# Redesigning an antibody Fv against a MIP18 family-like protein

The target was a MIP18 family-like domain-containing protein from Rhodospirillales.

Target sequence: MITEDEIREALRQVIDPDVGVNIVDLGLVESIRVAPEGIYVDLIMTTPACPQSAYLADQSERVAREAAKDELPVSVEVLDSPFWEPSRMSASAKAIMGWPG

Starting Fv, numbered sequentially along each chain: VH: QVQLVQSGAEVKKPGASVKVSCKASGYTSINFRTNWMRQAPGQGLEWMGWIRIDNGATTYADKFQGRVTFTLDTSISTAYMELSRLRSDDTAVYYCARTIVKLPLLPSAKWGQGTLVTVSS VL: DVVMTQSPLSLPVTLGQPASISCRSSQSVVYSNGFSLLHWYLQKPGQSPQLLIYLVSKRFWGVPDRFSGSGSGTDFTLKISRVEAEDVGVYYCMQSLQGLLTFGQGTKLEIK

This is the structural model for those sequences.
């Protein structure tokens, strides 16, 4: 059975096209749950009502389904909360943006 | 680390133009705006506008509309600010600083070192 | 246009004493997710402005904890709990709503 860590690693293939950073490093992945019946991924967006949310959800579903070798259904949900904030970014994403620490 | 390096100080006569450059080092995949500010001697900071580095779209502050032009040379990661029909009250230090278009919660953390432009007869 | 008004414009302070700087915006600076896009910069003599506080109250990396920000709506405050000699310079509030930047007039902090 695929692990949550394997799903998270696969999600690094999903790039936010307006920022140019993968969604894991950008801090958009709120949770991942792998259950016997399926895979559940919760996303948040950097801005409310993001026009890219459907694209990012579709790409996340596709990438997670491919990582699971199409053996489990994938459900991706875009949450209204918590609000994204800069502290959610990885150190590498912050460094690229000139935001140390 | 990302740095913004500006061109050197300039002395100009009234009626001339000046073109200040702002060269970025580091990664270029991020969709930045290059913002331009100025600061006259003994006075506060004044925003002049921005240019998006991905598509060249510009916004100019009303005070500078018609006299300022922002341009890009993406091959060398450089933004330019050109101010025309210079007057003595255009004497100021000119700064560049970056914001990220899709991350409005992040203000500019990195500013260029400033470029002194002196306008005198 | 959003107008940012600071007070005081000149702030002489005795070393080790607290300092407080007020910033008022002419309009709301609240972004659609509830954060206020209000930031504070320090410009030390002869230097470029440096970021101190972002989003009203968040200290930027490396900023000492004697600096704090607060406020909501249109009224914001920067406080220094114990002024040190290195704090000398001009403090600016800045709003960034809709990507349009507006600075306050600046507050010059001096040691008296």
């Amino acid at each position: 059975m695929i692990t949550e860590d394997e799903i998270r690693e696969a999600l690094r293939q999903v790039i936010d096209p307006d920022v140019g950073v993968n969604i894991v490093d950008l801090g958009l992945v709120e949770s991942i749950r792998v259950a016997p019946e399926g895979i559940y991924v919760d996303l948040i967006m950097t801005t409310p009502a993001c026009p890219q949310s459907a694209y990012l959800a579709d790409q996340s579903e596709r990438v997670a389904r491919e990582a699971a070798k199409d053996e489990l259904p994938v459900s991706v949900e875009v949450l209204d909360s918590p609000f994204w904030e800069p502290s959610r970014m990885s150190a590498s994403a912050k460094a690229i943006m000139g935001w140390p620490g | 680390q990302v740095q913004l390096v500006q061109s050197g100080a300039e002395v100009k006569k009234p009626g001339a133009s000046v073109k200040v450059s702002c060269k970025a080092s580091g990664y270029t995949s991020i969709n930045f705006r290059t913002n331009w500010m100025r600061q006259a001697p003994g006075q506060g900071l004044e925003w002049m506008g921005w240019i998006r580095i991905d598509n060249g779209a510009t916004t100019y502050a009303d005070k500078f509309q018609g006299r300022v032009t922002f341009t890009l040379d993406t091959s060398i990661s450089t933004a330019y600010m050109e101010l025309s029909r210079l007057r003595s009250d255009d004497t100021a230090v000119y700064y560049c600083a970056r914001t990220i278009v899709k991350l409005p919660l992040l203000p500019s953390a990195k500013w260029g070192q400033g470029t002194l432009v002196t306008v005198s007869s | 246009d959003v107008v940012m008004t600071q007070s005081p414009l000149s702030l002489p302070v005795t070393l080790g004493q607290p300092a407080s700087i007020s910033c008022r915006s002419s309009q709301s600076v609240v972004y659609s997710n509830g954060f206020s896009l209000l930031h504070w910069y320090l410009q030390k003599p002869g230097q470029s402005p440096q970021l101190l506080i972002y989003l009203v109250s968040k200290r930027f990396w490396g900023v000492p904890d004697r600096f704090s920000g607060s406020g909501s709506g249109t009224d914001f405050t920067l406080k220094i709990s114990r002024v040190e000699a290195e704090d000398v310079g001009v403090y600016y509030c800045m709003q960034s709503l809709q990507g349009l930047l507006t600075f306050g007039q600046g507050t010059k902090l001096e040691i008296k």

Every structure and binding outcome here was computed rather than measured.

## Round 1

The first change, VH L106->M, replaced a CDR-H3 leucine lying against target P86, M89 and W99. The variant ranked higher and became the incumbent. Methionine kept those partners and added target M97, although VH Y27 left target I96. The longer, flexible side chain probably filled this hydrophobic patch better.

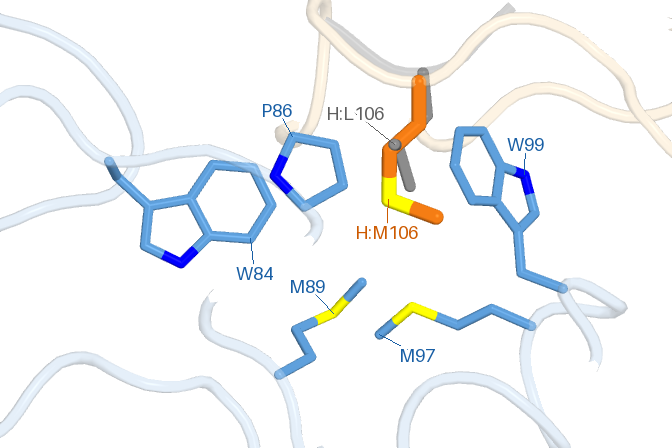
VH L106->M near target P86, M89, M97 and W99, with the old side chain gray, the new one orange and the target blue. The close-ups each come from a single predicted structure, whose polar contacts are dashed; the text counts only contacts that most of the models share.

## Round 2

VH T28->I/K102->H altered a CDR-H1 threonine that grazed target I96 and a CDR-H3 lysine that touched target V19, formed a salt bridge with D18 and hydrogen-bonded through its backbone to T46. The ranking hardly moved, so the incumbent stayed. Isoleucine settled against target I96, while histidine kept only packing against D18. A gain may have offset a loss.

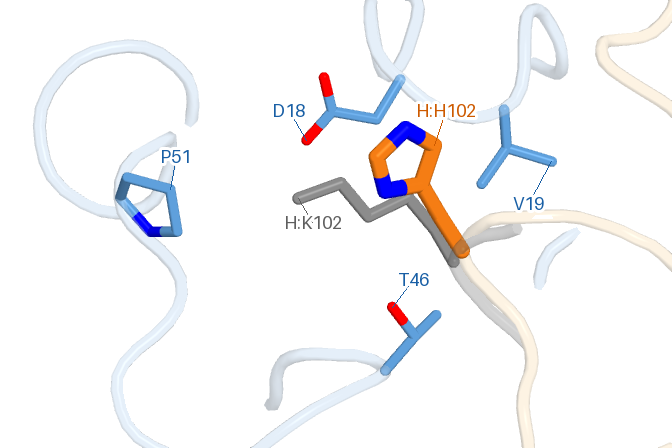
VH K102->H beside target D18, V19 and T46.

## Round 3

Next came VH L103->E/VL F60->L. The CDR-H3 leucine sat among target V19, L26, T46, W84 and M97, and the CDR-L2 phenylalanine against W99 and P100. The pair was predicted to bind more weakly. VL L60 kept both partners, but glutamate made only a hydrogen bond to target T46 and contact with W84. A charge in largely nonpolar surroundings was the likelier cost.

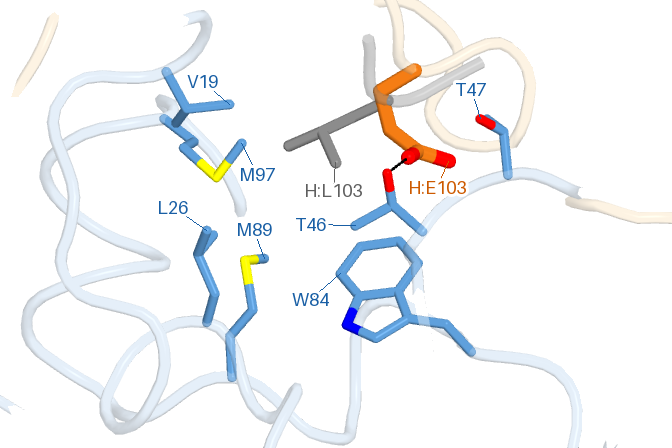
VH L103->E among target V19, L26, T46, W84 and M97.

## Round 4

VH K102->Q/VL F60->Y neutralized the lysine paired with target D18 and added a hydroxyl to the ring against target W99 and P100. The calculation strongly disfavored this. No reliable complex emerged, so neither the lost charge nor the added polarity could be singled out.

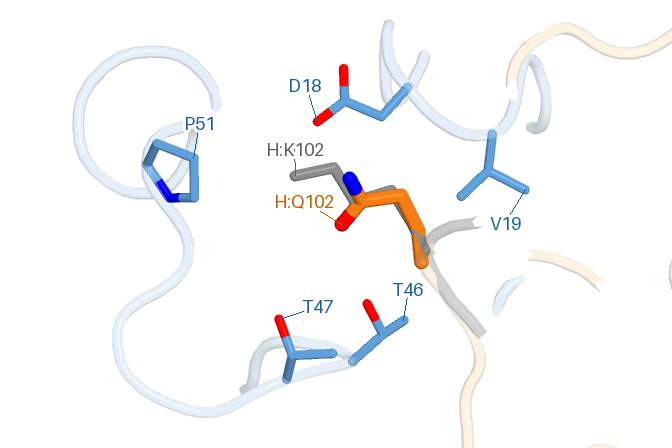
VH K102->Q near target D18, V19 and T46.

## Round 5

VH I30->T/N31->H/I100->N/M106->L spanned CDR-H1 and CDR-H3. VH I30 touched target V21 and I96, VH N31 hydrogen-bonded to the target D18 backbone, and VH I100 and M106 both met target M97. This variant ranked far lower and could not be placed with confidence. Making both isoleucines polar may have weakened the hydrophobic packing around target I96 and M97.

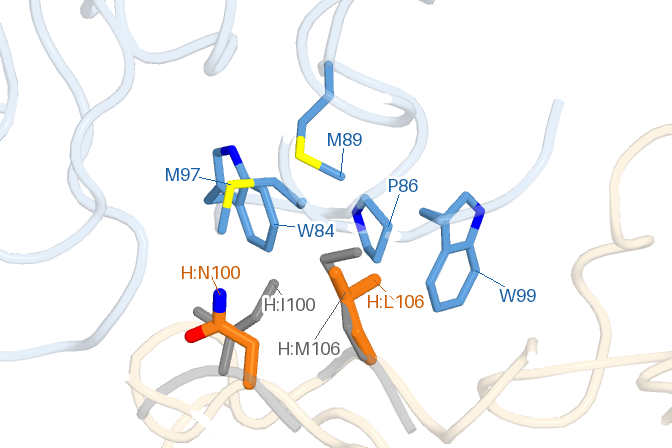
VH I100->N/M106->L with target P86, M89, M97 and W99.

## Round 6

VL W61->L shrank the CDR-L2 tryptophan covering target P100 and G101. The result was expected to be a weaker binder. Leucine still reached both residues, though VH L105 lost target P86. A broad indole presumably covered the proline and glycine better than a small branched side chain.

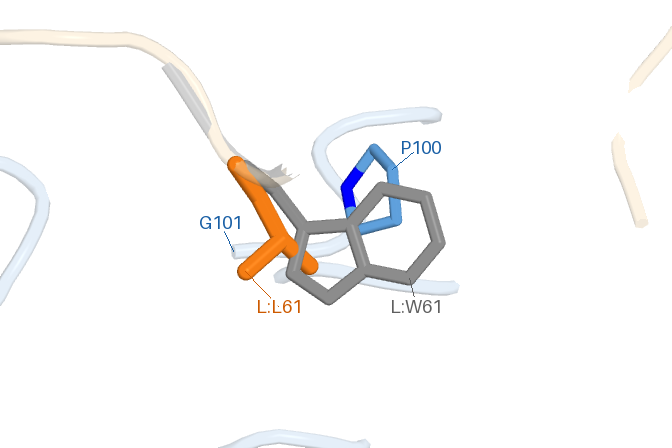
VL W61->L beside target P100 and G101.

## Round 7

VH F32->K/VL F35->L removed a CDR-H1 ring that brushed target I96 and M97 and a CDR-L1 ring against target E85. Predicted binding fell sharply, leaving no trustworthy pose. Lysine may have been poorly tolerated beside those hydrophobic residues, but the VL change could also have contributed.

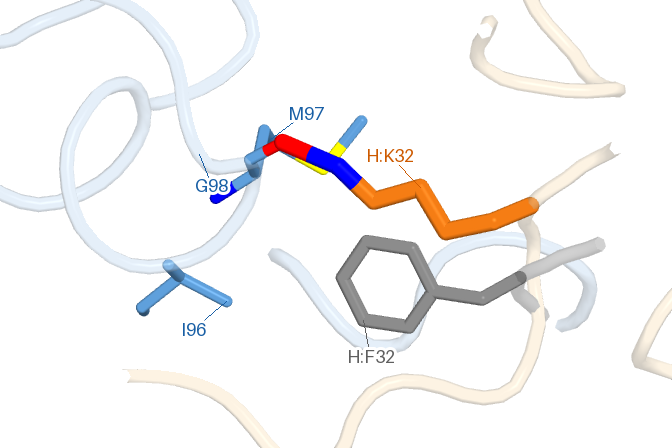
VH F32->K near target I96, M97 and G98.

## Round 8

VH M106->L/VL Y31->H restored leucine where methionine met target P86, M89, M97 and W99, and replaced the CDR-L1 tyrosine against target P48. It ranked lower, with an uncertain binding geometry. Round 1 suggested that the reversion cost something, while the histidine's share remained unknown.

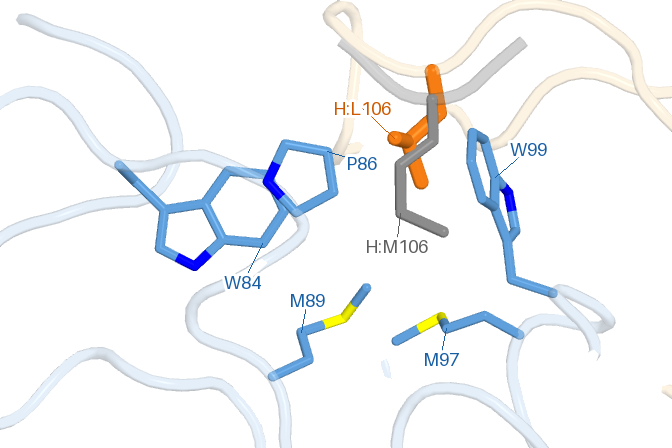
VH M106->L among target P86, M89, M97 and W99.

## Round 9

VH S29->Y/N31->H/P104->Y/M106->L put tyrosines in place of a serine skimming target V19 and G20 and a proline against T47. It also replaced the asparagine at target D18 and the methionine reaching M97. The design was heavily disfavored by the calculation, which found no dependable pose. Added bulk or a loosened CDR-H3 could have compounded the reversion.

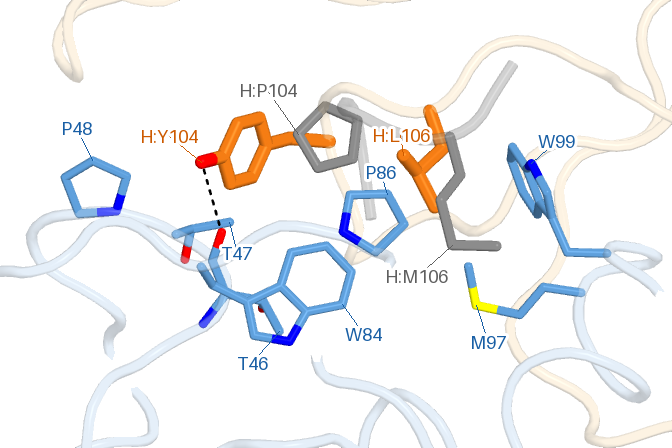
VH P104->Y/M106->L with target T47, W84, P86, M97 and W99.

## Round 10

VH N31->H/M106->I again exchanged the asparagine bonded to the target D18 backbone, along with the methionine in the hydrophobic patch. Weaker binding was predicted. Histidine hydrogen-bonded to the backbone of target P17 and D18, while isoleucine gained W84 but lost M89 and M97. Like leucine, it apparently lacked methionine's reach.

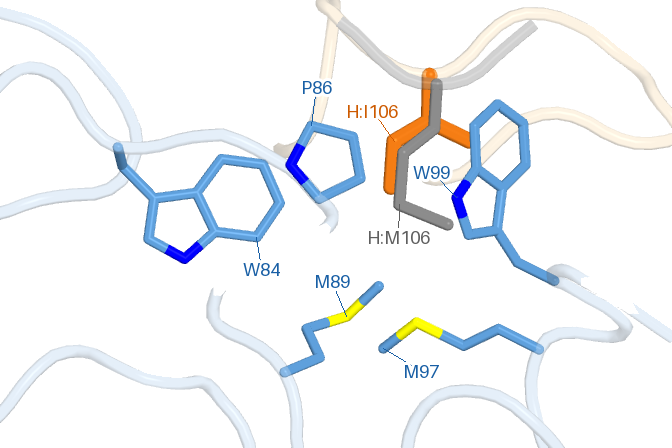
VH M106->I among target W84, P86, M89, M97 and W99.

## Round 11

VH I30->V/VL W61->K trimmed the isoleucine touching target V21 and I96 and replaced the tryptophan over P100 and G101. It ranked below the incumbent, still the round 1 design. Valine contacted target I96 and M97, VH F32 gained target M97, and lysine kept the tryptophan's partners. The contacts alone did not explain the drop, but round 6 pointed to the missing indole.

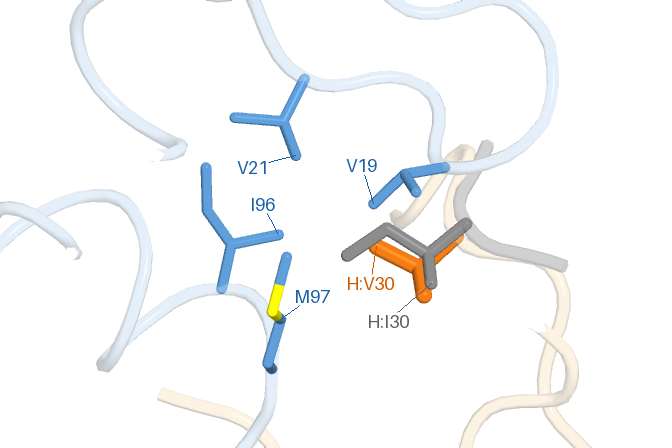
VH I30->V near target V21, I96 and M97.

## Round 12

VH I30->V/I100->V shortened the same CDR-H1 isoleucine, at target V21 and I96, and the CDR-H3 isoleucine against M97. The calculation favored the pair, and both changes were carried forward. VH V30 and F32 again met target M97, VH V100 only grazed target V19, and VL W61 lost target G101. Smaller side chains may have let CDR-H1 settle against the target helix.

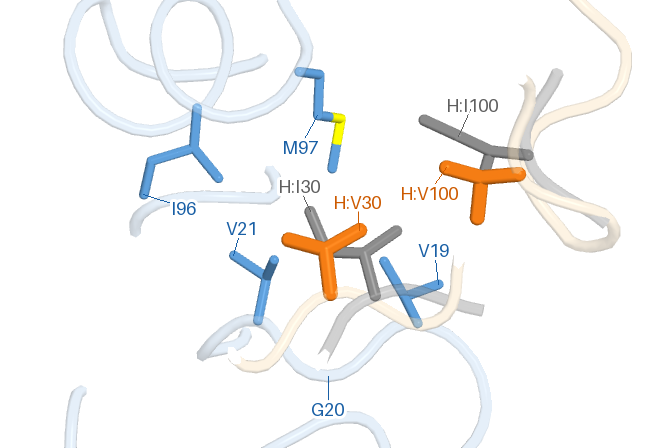
VH I30->V/I100->V with target V19, V21, I96 and M97.

## Round 13

VL F35->W/F60->M changed a ring that now only skirted target F83, W84 and E85, and another against W99 and P100. Predicted to bind more tightly, this became the incumbent. Tryptophan engaged target F83, and methionine kept W99 and P100. VL W61 regained target G101, and VL Y54 took over target P86 from VH L105. Broader aromatic packing plausibly helped, though neither change was tested alone.

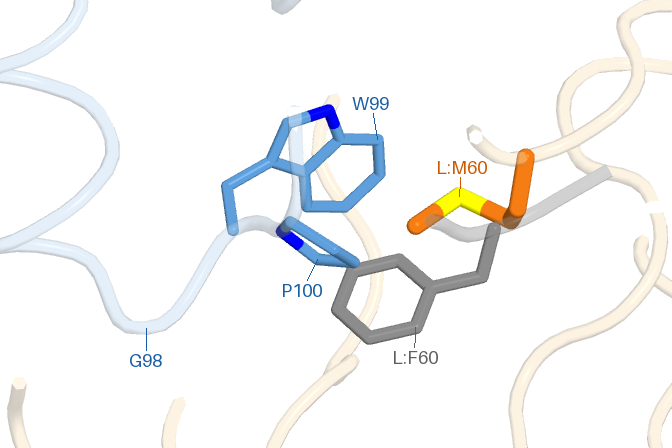
VL F60->M beside target G98, W99 and P100.

## Round 14

VH L105->P replaced the CDR-H3 leucine resting on target W84. A much weaker binder was expected, and no convincing complex was found. Proline probably sacrificed that packing while restricting the backbone of the main binding loop.

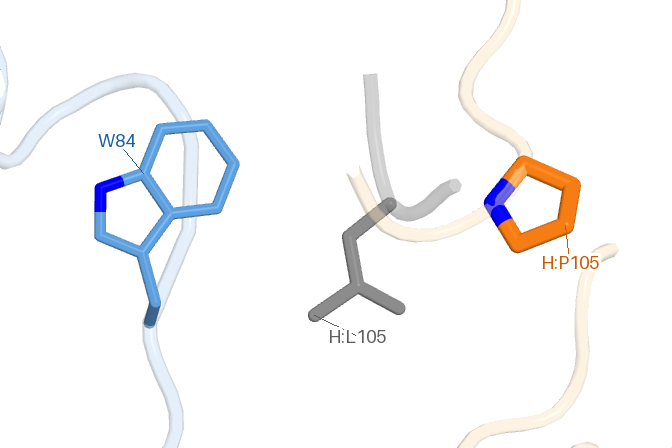
VH L105->P beside target W84, with the variant laid onto the earlier design's pose.

## Round 15

VH N31->H/VH R52->N/VL S32->I/VL Y54->H involved both chains. The asparagine bonded to the target D18 backbone, and the CDR-H2 arginine had no stable contact. The CDR-L1 serine brushed target P48, and the framework tyrosine lay against P86 and W99. The combination ranked higher and was kept.

VH H31 retained the bond to target D18 and added packing and a backbone-to-backbone hydrogen bond with V19. VL I32 covered target P48, VL H54 kept the tyrosine's partners, and VH N52 remained unengaged. VH K102 lost its salt bridge and its bond to target T46. The new contacts may have outweighed those losses, but no single change could be credited.

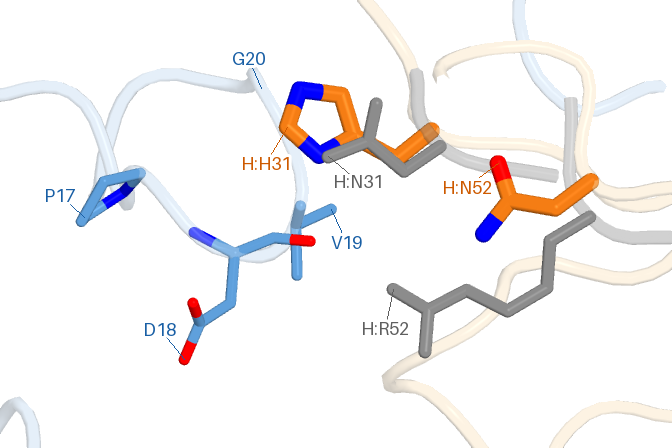
VH N31->H/R52->N with target P17, D18, V19 and G20.

## The resulting design

The round 15 design was the best overall and ranked far above the start. It carried VH I30->V/N31->H/R52->N/I100->V/L106->M and VL S32->I/F35->W/Y54->H/F60->M.

Final sequence: VH: QVQLVQSGAEVKKPGASVKVSCKASGYTSVHFRTNWMRQAPGQGLEWMGWINIDNGATTYADKFQGRVTFTLDTSISTAYMELSRLRSDDTAVYYCARTVVKLPLMPSAKWGQGTLVTVSS VL: DVVMTQSPLSLPVTLGQPASISCRSSQSVVYINGWSLLHWYLQKPGQSPQLLIHLVSKRMWGVPDRFSGSGSGTDFTLKISRVEAEDVGVYYCMQSLQGLLTFGQGTKLEIK

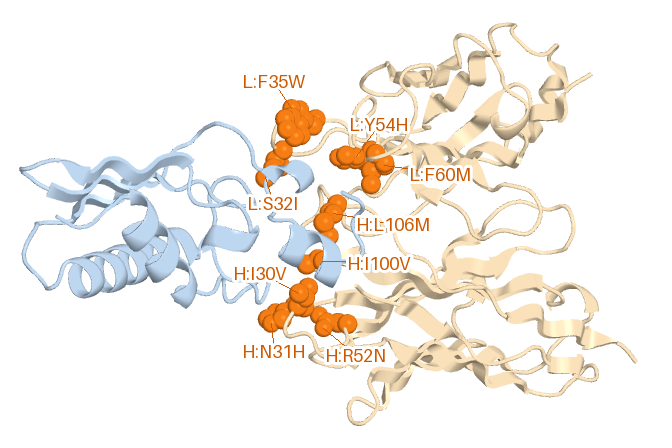
The whole final complex, with the target pale blue, the binder pale orange and side chains that differ from the start as orange spheres.

## What this target wants

The predictions favored a hydrophobic CDR-H3 at the center: VH L103 against target V19, T46, W84 and M97, VH L105 on target W84, and flexible VH M106 spanning target P86, M89, M97 and W99. Nearby, they favored small nonpolar VH V30 and V100 with aromatic VH F32 around target M97. Polar VH H31 and K102 met the target D18 loop, although the salt bridge appeared dispensable.

In the favored VL, W61 supplied a broad ring over target P100 and G101, and VL K58 paired with target E85. Aromatic VL W35 at target F83 and nonpolar VL I32 and M60, at target P48 and W99 respectively, were supported only in combinations.

The calculation disfavored proline at VH 105, leucine at VH 106 and loss of the VL 61 tryptophan. It also disfavored combinations that put charge at VH 32 or 103, polar residues at VH 30 and 100, glutamine at VH 102, tyrosines at VH 29 and 104, or isoleucine at VH 106.